A phenylalanine sits on a helix in the middle of this binding site, with acidic residues to either side and a hydrophobic patch nearby. It belongs to an Hpt domain-containing protein from Loktanella salsilacus, and the binder facing it is an antibody Fv. The structures and binding effects described here may look convincing, but all are computed and none is measured.

Target: MEANAFDAGMSRLKKRFVQTHYERHDRLEDLAVTLQQPNPPASAAQEVESILHKIAGTAGSVGFKELGEAAQQVEVFIRDHAASNQAAIVKVLDAFLDVSLEFCDPIEKLMPQSAGDGFSAMAGTTH

Starting design: VH: QVQLVQSGAEVKKPGASVKVSCKAFGYTFTDYLIHWVRQAPGQGLEWVGWIFIRFGDTNYAQKFQGRVTMTRDTSISTAYMELSRLRSDDTAVYYCARSNLKPIGLDIWGQGTMVTVSS VL: DIQMTQSPSSVSASVGDRVTIACRASESVDNYLNWYQQRPGKAPQLLIYAASNLASGVPSRFSGSGSGTDFTLTINSLQPEDFATYYCQQSYLFPKTFGGGTKLEIK

The predicted pose of the binder on its target:
């Protein structure tokens, strides 16, 4: 009974994460375009860092380890290079967006990471 | 024992290409950048570029743009640098070196690979 | 590109001496300045990062200082193993350029 309540709570947390992630991904796409412009505002890179920090801090707790690790690495890289290396920041952010996009498609995010595994309860609700 | 081990010396003719390998040992390869740095005989160090190992993205010094390609194979923890349309002034020792994503510099260096370009 | 200028290009000194090596950037690099030691026939090794932090295993006789455009490497009480070429490198802006080197020779 408690295991079923925990599993239902985790599934609900994953669904909320995916909804928020779609919005975060879309905003990051917009910020990547802004960062490609001449003399982008310093706030653009700062907002990218803030979004990546939230993804890095939360993705692992809902089982999206790859996404969280990628976000953390990009956050660290941008923090070290934001003032001087806009082209490198944009290239690394675009590479992250390819990883991030896989977590905007509910079927891949909500399916088990290995066949015959744990998240089959979510498959009926996310298609 | 963290280390980077490079492929052996190469002798090439002008116009050819060379591909140098750099195999990583003793650490999580995908957590780092690999930089390539060269040193012509009797000269100083020159940064060629880096590859972000997790993503495969690269950044090259403008001098090498269009002639250098950096790749990696994460299944064997190996980075590569290929330099094409070789000239005699490409004769140098080519080093791979690791940095993490924080500003601690190039903390581990390969032993270097001598590339000699002569007609 | 940010140009890195080292001075002197060479220096002769004796074991036990104190040596200073200067590095100047053509524009501010904040504290993103690294120092490397290269012994003859060997790969470079990281000595100092972020202007003043000793890399792991580096003896305390080495120190770095400076910020912005002007940086100094100091070696107190030279040892025989310190006779090498020293390079500064800025890691602020790509390409990450090196200074021309300073060769430290035994007098």
């Amino acid at each position: 009974m408690e295991a079923n309540a925990f599993d239902a709570g985790m599934s609900r947390l994953k669904k909320r994460f995916v909804q928020t992630h779609y919005e975060r991904h879309d905003r990051l796409e917009d910020l990547a375009v802004t960062l490609q412009q001449p003399n982008p505002p310093a706030s653009a890179a700062q907002e990218v860092e803030s979004i990546l920090h939230k993804i890095a801090g939360t993705a692992g707790s809902v089982g999206f380890k790859e996404l969280g690790e990628a976000a953390q690495q990009v956050e660290v890289f941008i923090r070290d290079h934001a003032a001087s290396n806009q082209a490198a920041i944009v290239k690394v952010l675009d590479a992250f967006l390819d990883v991030s996009l896989e977590f905007c498609d509910p079927i891949e995010k909500l399916m088990p990471q290995s066949a015959g595994d744990g998240f089959s309860a979510m498959a009926g609700t996310t298609h | 024992q963290v280390q980077l081990v490079q492929s052996g010396a190469e002798v090439k003719k002008p116009g050819a290409s060379v591909k140098v390998s750099c195999k990583a040992f003793g650490y999580t390869f995908t957590d780092y950048l690999i930089h390539w740095v060269r040193q012509a005989p009797g000269q100083g160090l020159e940064w060629v570029g880096w590859i972000f190992i997790r993503f495969g993205d690269t950044n090259y010094a403008q001098k090498f743009q269009g002639r250098v390609t950096m790749t990696r194979d994460t299944s064997i923890s190996t980075a590569y640098m290929e330099l094409s349309r070789l000239r005699s002034d490409d004769t140098a020792v080519y080093y791979c070196a690791r940095s993490n994503l924080k500003p601690i510099g190039l903390d581990i260096w390969g032993q270097g690979t001598m590339v000699t370009v002569s007609s | 590109d940010i140009q890195m200028t080292q001075s002197p290009s060479s220096v002769s000194a004796s074991v036990g001496d104190r040596v200073t090596i200067a590095c100047r950037a053509s524009e501010s690099v904040d504290n993103y300045l690294n120092w490397y030691q290269q012994r003859p026939g060997k790969a470079p090794q990281l000595l100092i990062y972020a202007a003043s932090n000793l890399a792991s295993g580096v003896p305390s006789r080495f120190s770095g200082s400076g910020s912005g455009t002007d940086f100094t490497l100091t070696i107190n009480s030279l040892q025989p193993e310190d006779f090498a070429t020293y390079y500064c490198q800025q890691s602020y802006l790509f390409p990450k350029t090196f200074g021309g080197g300073t060769k430290l020779e035994i007098k």

H: and L: mark the antibody's heavy and light chains, and target residues have no prefix. Numbering is sequential along each chain.

That phenylalanine, F77, is surrounded by H:W50, H:F52 and L:F94. CDR-H2 also reaches E69 and the hydrophobic patch, CDR-H3 lies along Q73, V76 and D80, and CDR-L3 meets the loop at S84 and N85. Each trial is made from, and compared with, the best design so far, called the baseline.

## Trial 1: Serines in both CDR3 loops

H:P103S/L:L93S gives a large predicted loss. In the baseline, the CDR-H3 proline rests against D80 and the CDR-L3 leucine against S84, but the variant has no reliable placement. Serine offers less nonpolar surface than either residue and lacks proline's rigidity, so either mutation could be responsible.

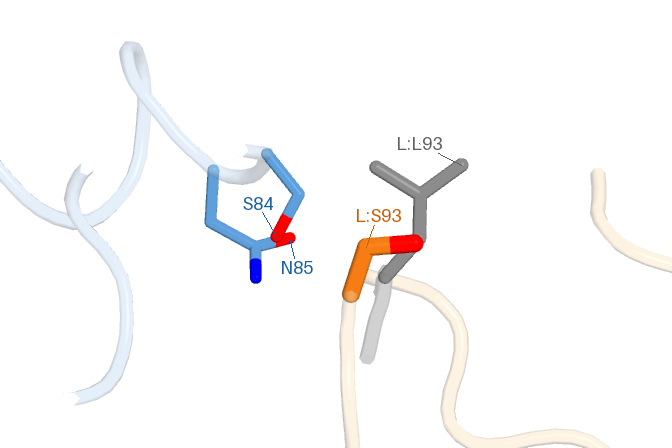
L:L93S near S84 and N85, overlaid on the baseline pose, with the old side chain gray, the new one orange and target residues blue. Here and below, any dashes link polar atoms that lie close in one sampled model; only those that persist from model to model count as bonds in the text.

## Trial 2: Methionine in CDR-H1

H:L33M ranks far worse. The leucine only grazes F77, yet with methionine the binding pose becomes uncertain. So slight a contact does not explain the result, though branched leucine may support the neighboring loops better than flexible methionine does.

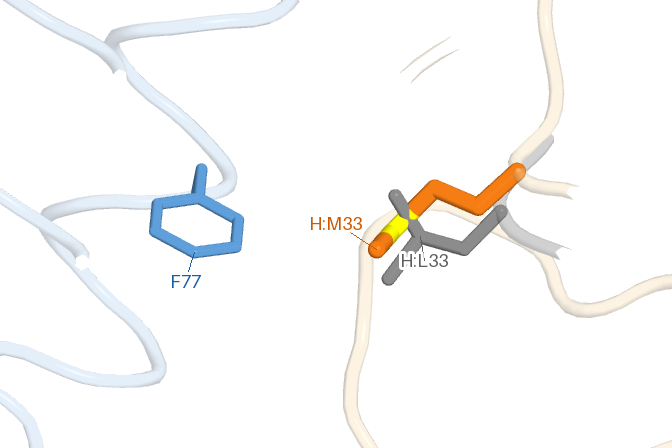
H:L33M beside the target's F77.

## Trial 3: Serine at H:102

H:K102S is predicted to be very harmful. This CDR-H3 lysine lies against V76, and the serine variant finds no convincing pose. Lysine has a long hydrocarbon stem beneath its charge, which may cover the valine in a way serine cannot.

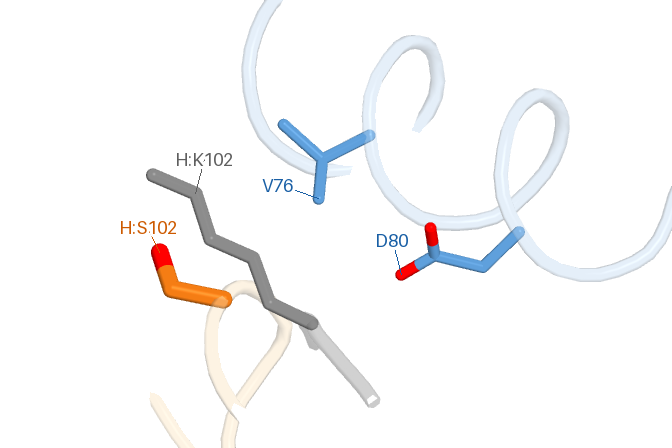
H:K102S on the baseline pose, with V76 and D80.

## Trial 4: Lysine at H:54

With H:R54K, the modelled interaction gets much weaker. The CDR-H2 arginine forms a salt bridge with E69, packs against A70 and Q73, and hydrogen-bonds to Q73. Lysine keeps the charge, but the variant cannot be placed with confidence. This suggests that arginine's reach and flat, hydrogen-bonding tip matter too.

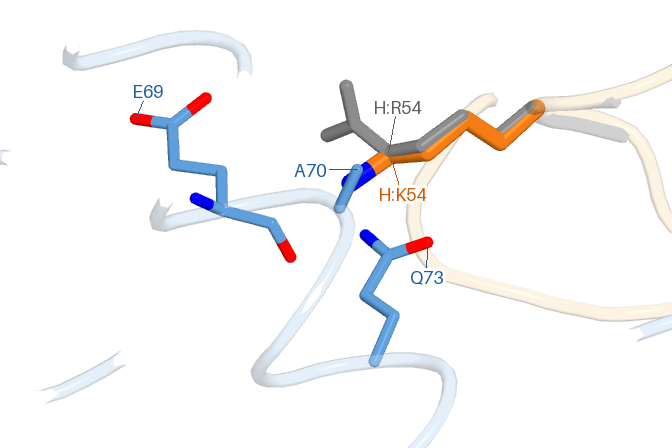
H:R54K on the baseline pose, with E69, A70 and Q73.

## Trial 5: Changes in CDR-H1 and CDR-H3

H:D31T/H:P103K is a far poorer predicted binder. The original aspartate hydrogen-bonds to Q73, while the proline sits against D80. Lysine could in principle pair with D80, but no dependable pose emerges, and the two mutations' effects cannot be separated.

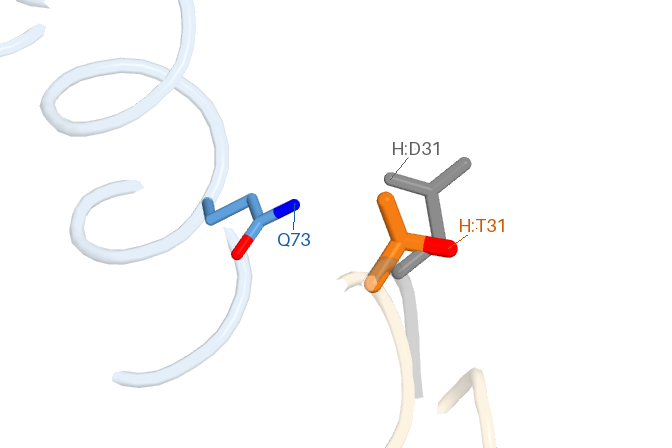
H:D31T near Q73, overlaid on the baseline pose.

## Trial 6: Glycine at H:54

H:R54G brings a large predicted loss. Glycine removes the whole side chain that engages E69, A70 and Q73, and the pose is left unresolved. Extra backbone freedom may also loosen CDR-H2.

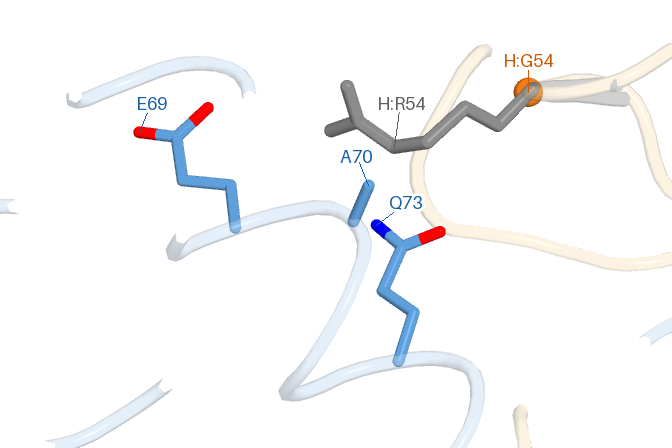
H:R54G facing E69, A70 and Q73 in the baseline pose.

## Trial 7: Serine at H:54

H:R54S ranks far worse than the baseline, with no trustworthy pose. Serine can form hydrogen bonds, but it is probably too short to replace arginine's bond to Q73, and it has no charge to offer E69.

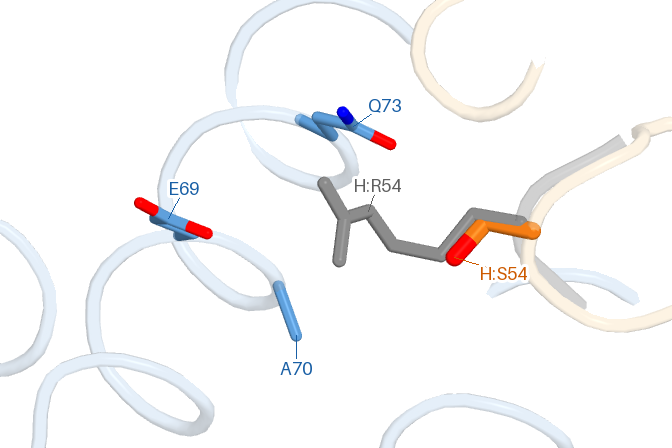
H:R54S laid onto the baseline pose beside E69, A70 and Q73.

## Trial 8: Asparagine at H:54

H:R54N is predicted to be strongly harmful, and the antibody's placement is again in doubt. A short, neutral amide seems unable to engage E69 and Q73 together as arginine does. The starting design remains the baseline.

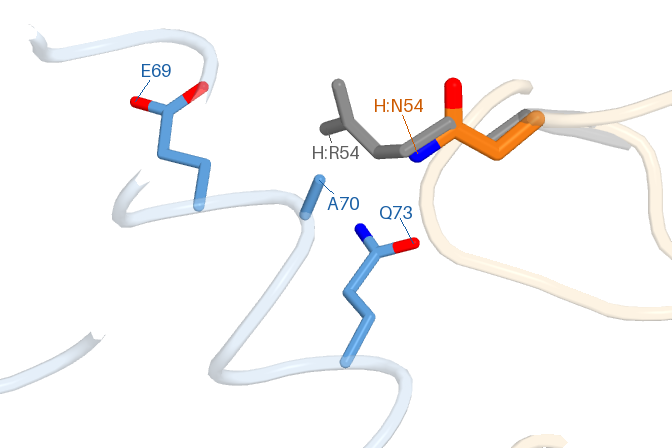
E69, A70 and Q73 around H:R54N, shown on the baseline pose.

## Trial 9: Tyrosine in CDR-L3

L:K96Y gives a large predicted gain and joins the baseline. Lysine and tyrosine both merely brush H81, and elsewhere H:L101 loses its packing against V76, so the contacts do not explain the gain. An aromatic ring may fit better where the heavy and light chains meet, or removing a partly buried charge may help.

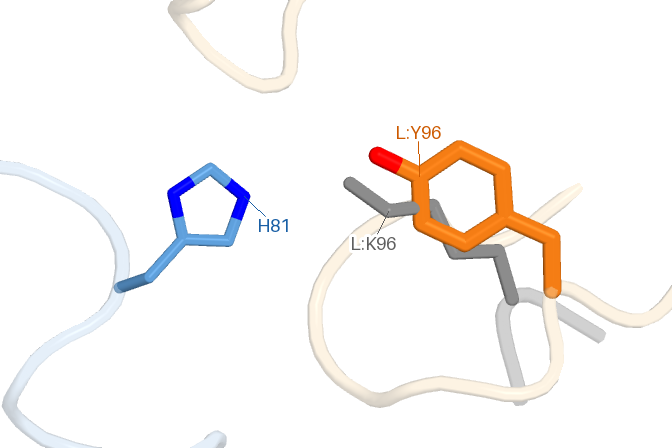
L:K96Y next to the target's H81.

## Trial 10: Smaller residues at H:31 and H:99

H:D31S/H:S99G ranks better, and both mutations are carried forward. In CDR-H1, aspartate's hydrogen bond to Q73 gives way to a faint touch from serine. In CDR-H3, position H:99 has no lasting target contact before or after. The benefit may be indirect, perhaps through loop shape, and neither mutation can be credited alone.

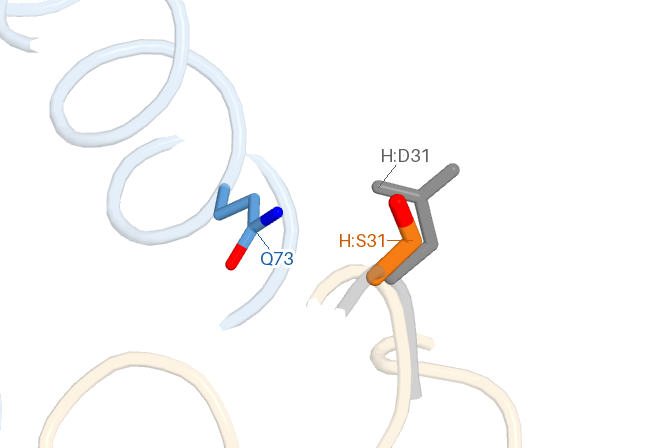
H:D31S beside the target's Q73.

## Trial 11: Aspartate and threonine in CDR-H3

H:L101D/H:K102T makes the modelled interaction much weaker. Before, leucine packs against Q73 and lysine against V76. Afterward, aspartate only skims V76 and threonine has no steady partner. The antibody also shifts: H:R54 loses its E69 salt bridge and its packing against Q73, and H:P103 comes away from D80. The longer side chains appear to help seat the wider interface.

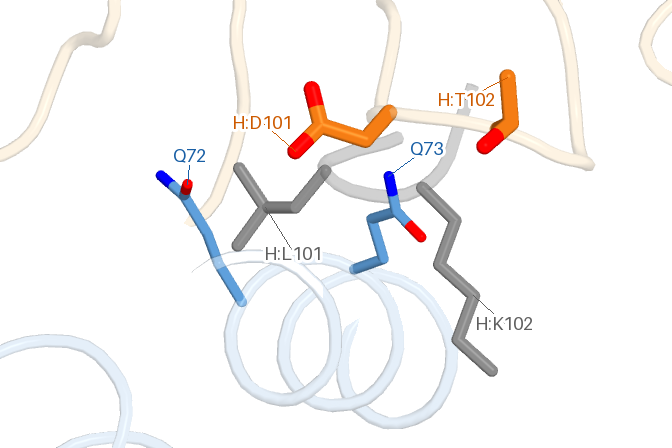
H:L101D/H:K102T near Q72 and Q73, with the old binder laid onto the new pose.

## Trial 12: Tyrosine at H:54

H:R54Y is a poorer predicted binder. Tyrosine preserves the packing against E69, A70 and Q73, but the salt bridge and hydrogen bond disappear, and H:F55 loses its packing against V99. Bulk seems to do part of arginine's job, although the earlier, heavier losses at this position come from a different baseline.

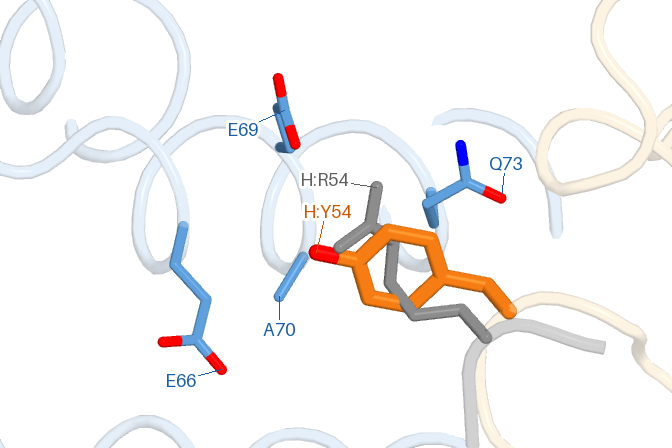
H:R54Y with E66, E69, A70 and Q73.

## Trial 13: Aspartate at H:54

A large predicted loss follows H:R54D, and no reliable pose remains. The mutation replaces E69's salt-bridge partner with a short, negative side chain, probably adding repulsion to the loss of reach.

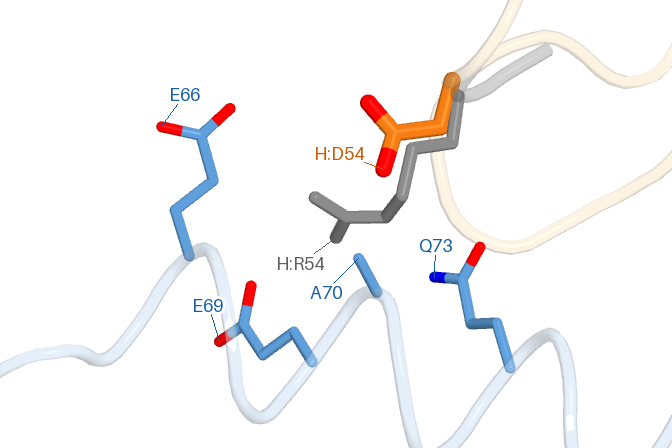
H:R54D on the baseline pose, with E66, E69, A70 and Q73.

## Trial 14: Glycine at H:31, valine at H:55

H:S31G/H:F55V ranks far worse and cannot be confidently positioned. The baseline serine hardly meets Q73, whereas the CDR-H2 phenylalanine nestles among A70, V74, A95, F96 and V99. Valine would probably underfill this hydrophobic patch, making it the likelier cause, though the glycine may contribute.

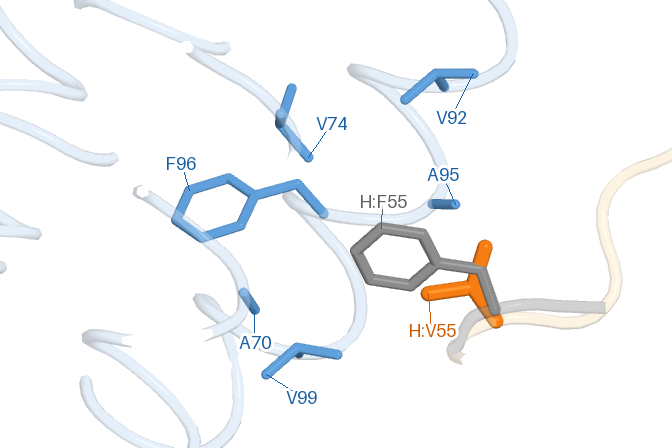
H:F55V on the baseline pose, among A70, V74, V92, A95, F96 and V99.

## Trial 15: Moving the CDR-H3 proline

H:K102P/H:P103M is predicted to be very harmful. In the baseline, lysine covers V76 and proline lies against D80 and H81. The new proline only grazes D80, and methionine makes no sustained contact. Moving the rigid ring one position earlier likely reshapes the loop.

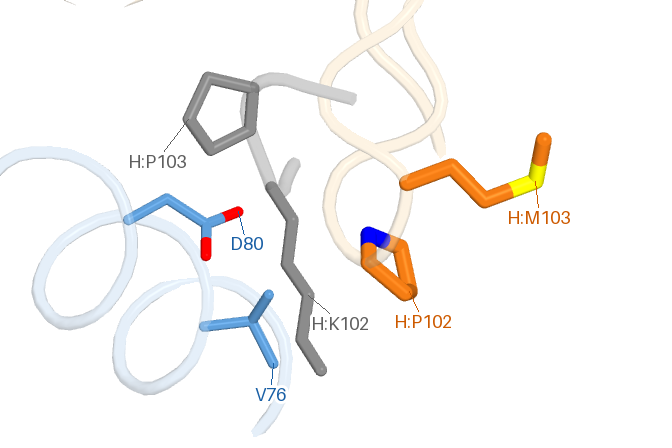
H:K102P/H:P103M near V76 and D80, with the old binder laid onto the new pose.

## The design and the site

The best design overall comes from trial 10 and carries L:K96Y together with H:D31S/H:S99G. It ranks far better than the start, and its interface is confidently predicted.

Final design: VH: QVQLVQSGAEVKKPGASVKVSCKAFGYTFTSYLIHWVRQAPGQGLEWVGWIFIRFGDTNYAQKFQGRVTMTRDTSISTAYMELSRLRSDDTAVYYCARGNLKPIGLDIWGQGTMVTVSS VL: DIQMTQSPSSVSASVGDRVTIACRASESVDNYLNWYQQRPGKAPQLLIYAASNLASGVPSRFSGSGSGTDFTLTINSLQPEDFATYYCQQSYLFPYTFGGGTKLEIK

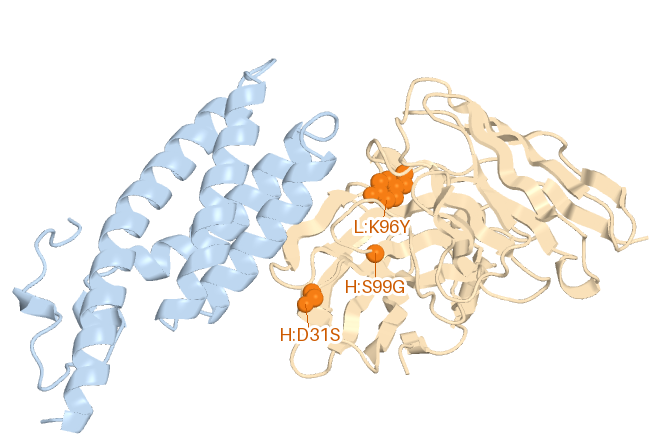
The final complex, with the target pale blue, the binder pale orange and the side chains that differ from the start as orange spheres.

The predictions favor an aromatic core, with H:W50, H:F52 and L:F94 around F77 and H:F55 in the neighboring hydrophobic patch. At H:54 they favor arginine, which combines packing, a salt bridge to E69 and a hydrogen bond to Q73. Every replacement tried there ranks worse, even lysine.

In CDR-H3, the preferred pattern is leucine at H:101 against Q73, a long side chain at H:102 over V76, and proline at H:103 against D80 and H81, though only H:102 is tested alone. Backbone hydrogen bonds link H:T30 to Q73, H:T58 to K91, and CDR-L3 to S84 and N85, while L:Y32 hydrogen-bonds to D80.

The predicted gains come from positions that end up with little or no target contact: tyrosine at L:96 and the small pair at H:31 and H:99. Such positions are not all tolerant, as H:L33M shows. Overall, the predictions favor adjusting residues around the main contacts, and they disfavor shortening the side chains that pack on the target, placing a negative charge opposite E69, or displacing the CDR-H3 proline.